Q: The target is a Pirellulaceae protein of the glyoxalase/bleomycin resistance/extradiol dioxygenase family: MTDVSLRLLVIKTHDVPKVVAFYQLLGLNFAAEQHGKGPLHYSAPLGNGIFEIYPLSSEQRSDCTTRLGFAVADPDATVASTDDYGGRVIKPGRDTPWGYMALVSDPDGRTVEIYRA

The starting minibinder has 71 residues: SSKRERRERMVEIVANLLFAQKQVQGLSDEELKSKAKEFLVKHMKKSDEEAEAMAEDILKKIREKIAAAAQ

Predicted structure:
């Protein structure tokens, strides 16, 4: 066992509403937040931590090489809706050595693994 | 999931996204439907006809969320 857990994950995007809708498809529940004069962003509980989606500044580039993995109730249902939310199916749900899993890309091109919870 | 379940999920997702934006609570029904339709056409690949129909359901969900928040 380890005492370390993921407390906060932030991703940034040029199209915040679209990316928020994609991750809501996975089951995350976002609320819009704004702190002082900072940018409007979206936050969702994820396990004991927080997953946030921020706008990219004009000088920043997407982190499309980041790979994420989520456990969801019904991976096949999620995958069937992926194209509707700007994602792309890379591999449909199938048994793997790590369990039943599907592979998609998010609207920015991040690879997202979708496991059965 | 059936086609009906996927449509209902999308209605809920878009309603939640729009409700999360504070300025939405000050908009008229027509302004809310217009925002919902615009989002669906631009981001969810819906035809104008499909988006118009879904926008009515989205408006209903947003008004329910506003009423619940006022209690």

Where do they meet?

A: Mainly along the target's helices. On the binder's first helix, R9 rests against target L25, M10 against D84 and Y85, I13 among A21, Q24, L25 and Y85, and L17 against V20. On its second, F39 meets target P17 and M44 meets Y85. All structures and binding effects here are computed, not measured.

Q: That is our first parent, the best design so far. Briefly, I13V with N16Y, and predicted binding?

A: No real effect, so the parent stays. The smaller V13 loses target L25 and a backbone hydrogen bond to Q24, while Y16 lies against target Q24 and N29. Loss and gain may cancel.

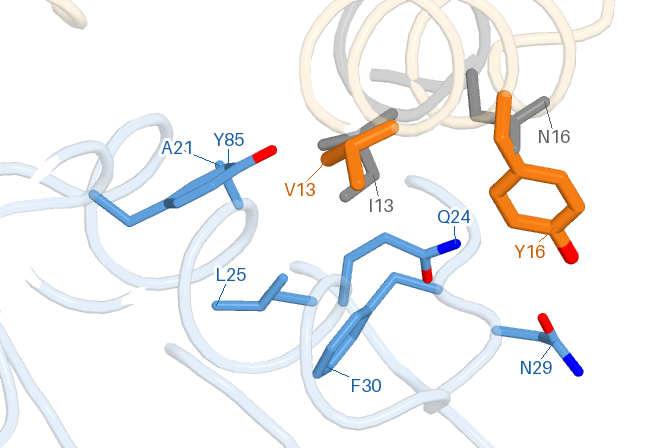
I13V and N16Y near target Q24, L25 and N29, with old side chains gray, new ones orange and target residues blue. These views use one predicted model apiece and draw its polar contacts as dashes; the description keeps to bonds found in a majority of the models.

Q: In what direction, if any, would F39K with M44K move binding?

A: Downward, by prediction, and the binder cannot be placed reliably. Lysines probably make poor substitutes for the nonpolar side chains covering the rings of target P17 and Y85.

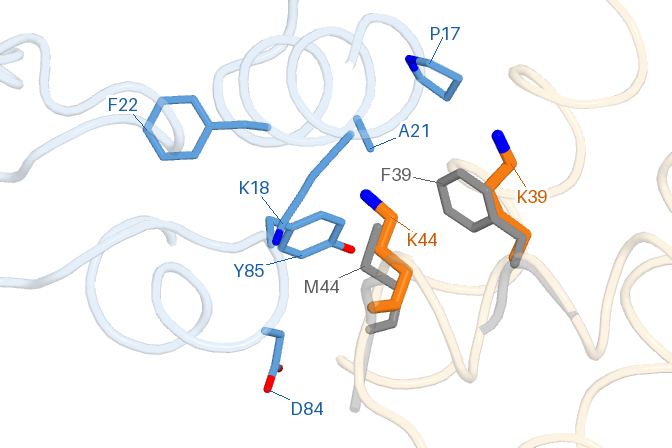
F39K and M44K, overlaid on the parent's pose, near target P17 and Y85.

Q: With I13Q and A20Q, does the binder hold on any differently?

A: Yes, it is predicted to lose hold, leaving its position uncertain. Binder A20 only grazes target A32 and Y42, so polar glutamine in I13's largely hydrophobic niche is the likelier cause.

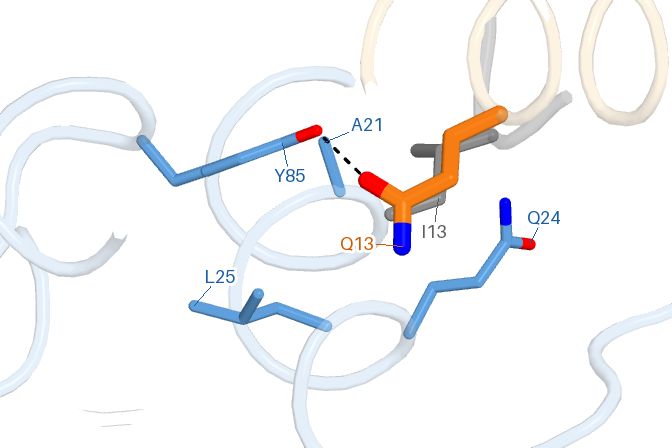
I13Q among target A21, Q24, L25 and Y85.

Q: Is binding lower or higher after S1Y with I13T?

A: Lower in the prediction, with no dependable placement. Binder S1 only brushes target A77, so I suspect the smaller, more polar threonine at 13, though neither swap is tested alone.

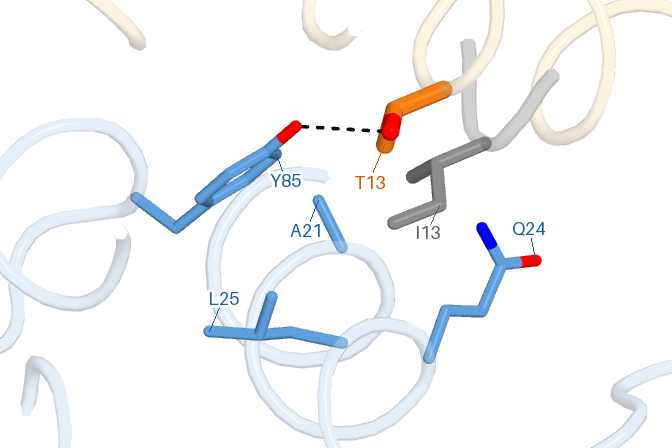
I13T among target A21, Q24, L25 and Y85.

Q: Is K35A enhancing, neutral or detrimental for predicted affinity?

A: Neutral, and it is not kept. Neither lysine nor alanine at this second-helix position steadily touches the target, although binder H43 gains contact with target K18.

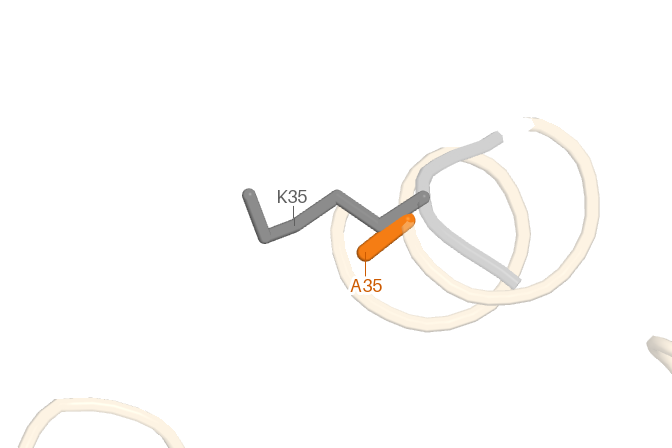
K35A, with no target residue close enough to draw.

Q: Briefly, R6Y and predicted binding?

A: It impairs it, and the pose becomes unreliable. Binder R6, on the first helix, only skims target A80 and S81, so contacts explain little. Its charge or flexibility may matter.

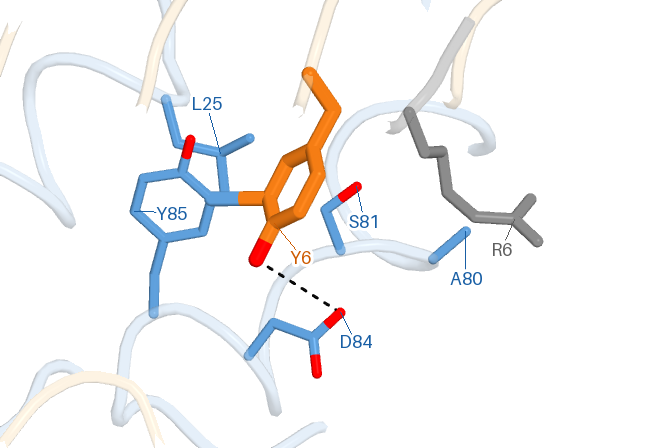
R6Y near target A80, S81 and D84.

Q: Which way, if any, would Q21E with M44L move binding?

A: Sharply upward in the prediction, making this the new parent. In a binder loop, E21 turns a faint contact with target Y42 into a hydrogen bond. L44 keeps methionine's contact with target Y85, perhaps fitting better as a less flexible hydrophobe, and binder L17 gains target Q24. Either swap could be responsible.

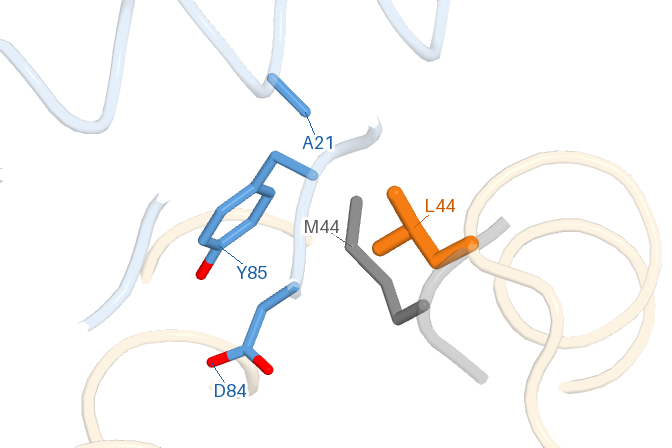
M44L beside target A21, D84 and Y85.

Q: With R6Q and I13V, does the binder hold on any differently?

A: Yes, its predicted hold is far weaker. V13 again loses target L25, and binder L17 loses Q24. Q6 stays near target D84 but lacks arginine's complementary charge. Since I13V is tolerated alongside N16Y, that charge is a plausible factor.

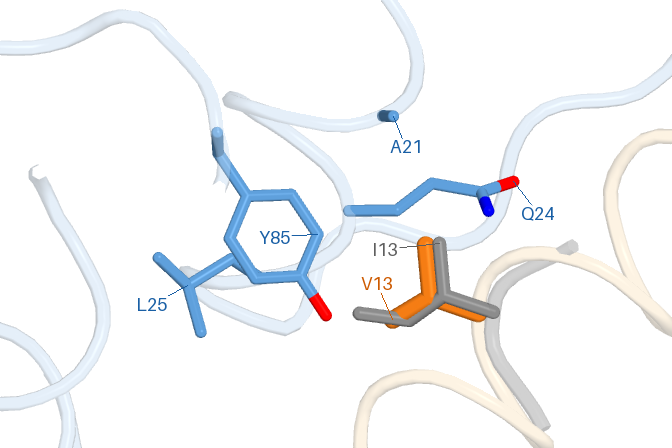
I13V among target A21, Q24, L25 and Y85.

Q: Is predicted binding lower or higher after R6K with K45P?

A: Essentially the same, so the parent stands. K6 touches target A80 and hydrogen-bonds to its backbone, while keeping the positive charge this spot seems to prefer. Binder loop position 45 makes no steady contact either way.

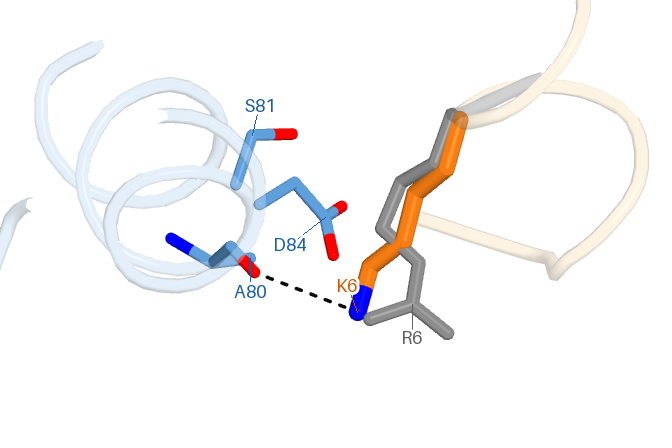
R6K near target A80, S81 and D84.

Q: How would you classify the effect of S1P with N16L on affinity?

A: Detrimental, as modelled. P1 stays peripheral, but L16 meets target Y42 and the binder shifts. Despite new contacts for binder R9 and M10, I13 loses target L25, Y85 and its backbone hydrogen bond to Q24. Leucine may draw the helix out of its seat.

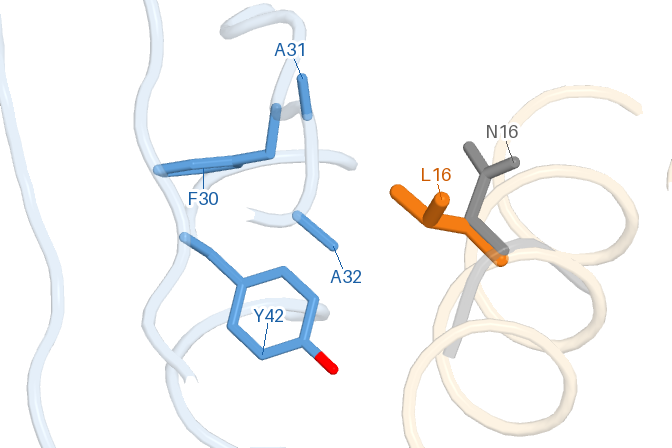
N16L near target F30, A31, A32 and Y42, with the parent overlaid on the new pose.

Q: In brief, L17H with L44R, and predicted binding?

A: They impair it greatly, and no trustworthy arrangement emerges. In the parent, L17 covers target V20, A21 and Q24, and L44 covers Y85. Polar or charged replacements probably suit these largely nonpolar surfaces badly.

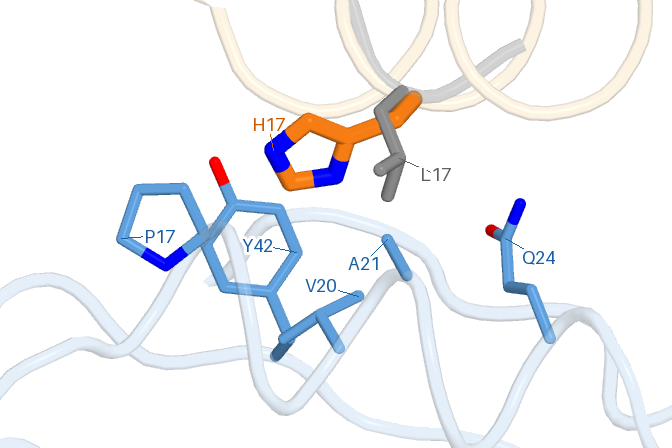
L17H, overlaid on the parent's pose, near target V20, A21 and Q24.

Q: In what direction, if any, would A20Q with K45G move binding?

A: Upward, by prediction, and both carry forward. The longer Q20 settles against target A31, which alanine scarcely reaches, though binder I13 loses its backbone hydrogen bond to target Q24. G45 stays off the interface but might ease the loop. This also points to I13Q as the trouble in the earlier A20Q design.

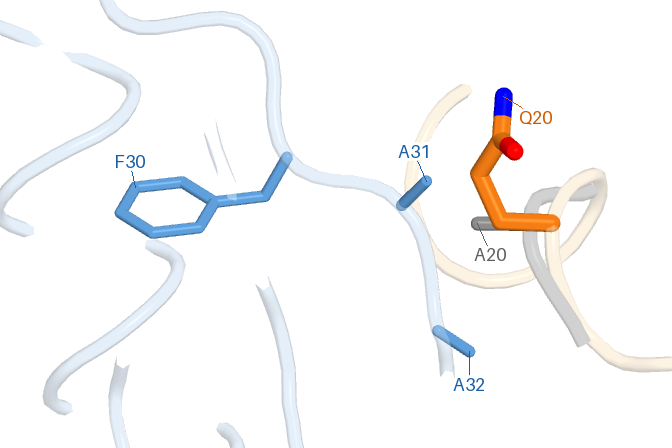
A20Q beside target F30, A31 and A32.

Q: With Q20G and H43N, does the hold change?

A: Yes, it is predicted to loosen. G20 trades contact with target A31 for a backbone hydrogen bond with A32. On the second helix, N43 keeps target P17 but loses histidine's hydrogen bond to D15 and contact with K18. Those losses, or glycine's poor fit in helices, could explain it.

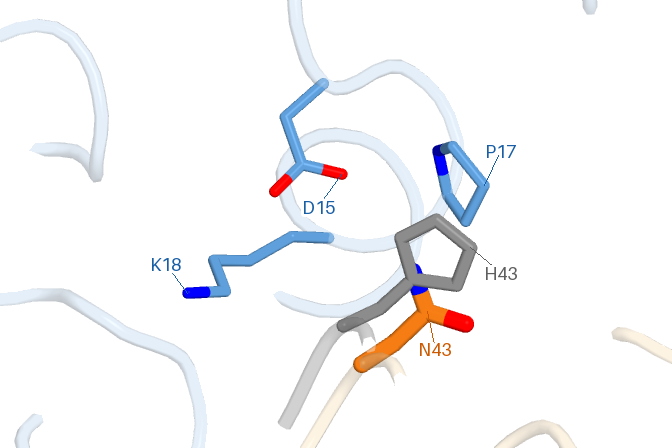
H43N beside target D15, P17 and K18.

Q: Is predicted binding lower or higher after V41M with E49A?

A: Neither, and the parent remains. These positions, on the binder's second and third helices, have no lasting target contact before or after.

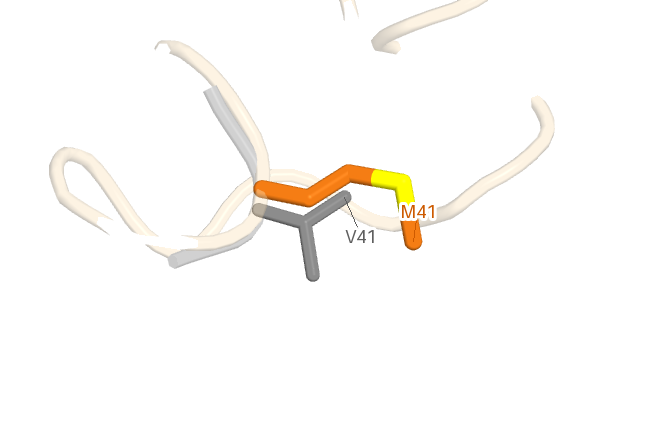
V41M, with no target residue close enough to draw.

Q: Is N16S enhancing, neutral or detrimental for predicted affinity?

A: Enhancing, and this becomes the parent. Asparagine hardly engages target Q24, whereas serine hydrogen-bonds to it, perhaps because the shorter side chain fits the gap. Binder R9 also gains a hydrogen bond to the backbone of target A77.

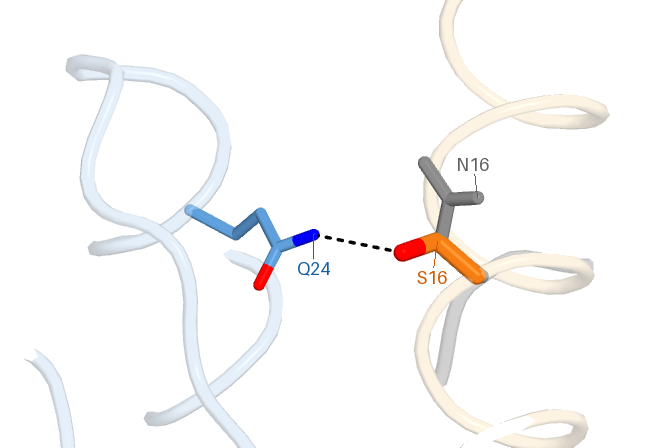
N16S beside target Q24.

Q: Briefly, R9Y with L17D, and predicted binding?

A: They impair it severely, and the placement becomes doubtful. R9Y removes the arginine that reaches target L25 and A77, while L17D would put a charge against target V20 and A21. Burying that charge is probably costly, though both swaps may contribute.

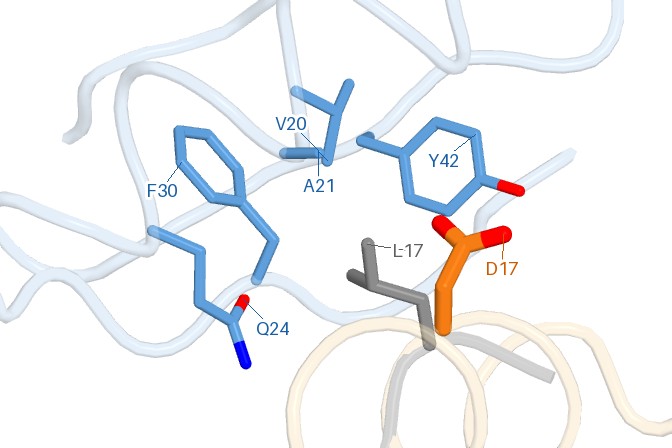
L17D, overlaid on the parent's pose, near target V20, A21 and Q24.

Q: Which way, if any, would Q20E with S34A move predicted binding?

A: It stays put, and so does the parent. E20 lies against target A31 as glutamine does, suggesting reach matters more than charge. Binder position 34 remains off the interface, and R9 loses its hydrogen bond to target A77 without evident cost.

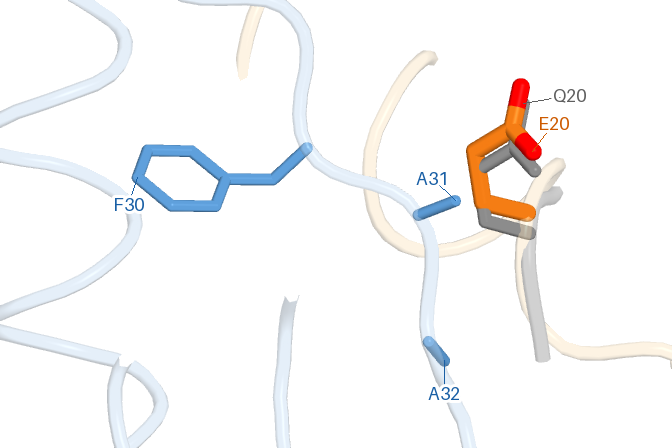
Q20E beside target F30, A31 and A32.

Q: Which design is best overall?

A: The one carrying N16S, A20Q, Q21E, M44L and K45G, predicted to bind far better than the start, with a confidently modelled interface: SSKRERRERMVEIVASLLFQEKQVQGLSDEELKSKAKEFLVKHLGKSDEEAEAMAEDILKKIREKIAAAAQ

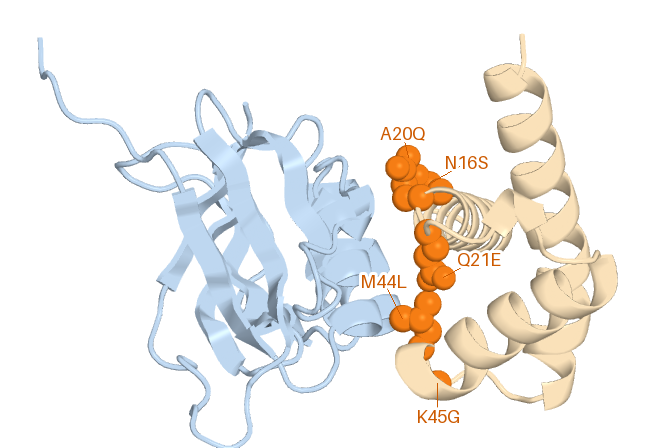
The final complex, with the target pale blue, the binder pale orange and side chains that differ from the start as orange spheres.

Q: What does this target want from a binder?

A: The predictions favor a hydrophobic core: binder I13 and L17 over target V20, A21, Q24 and L25, binder M10, I13 and L44 around target Y85, and binder F39 on target P17 and A21.

At the rim they favor a positive residue at binder position 6, where the final arginine forms salt bridges with target D83 and D84. They also favor a small hydrogen-bonding serine at 16 for target Q24, and glutamine or glutamate at 20 to reach target A31. Binder R9 and H43 add hydrogen bonds to target A77 and D15, respectively. E21 and L44 are favored as a pair, though E21's bond to target Y42 is not among the final design's main contacts.

They argue against polar or charged swaps in the core, losing the charge at 6, and changes that pull I13 from its niche, although most of that evidence comes from paired swaps.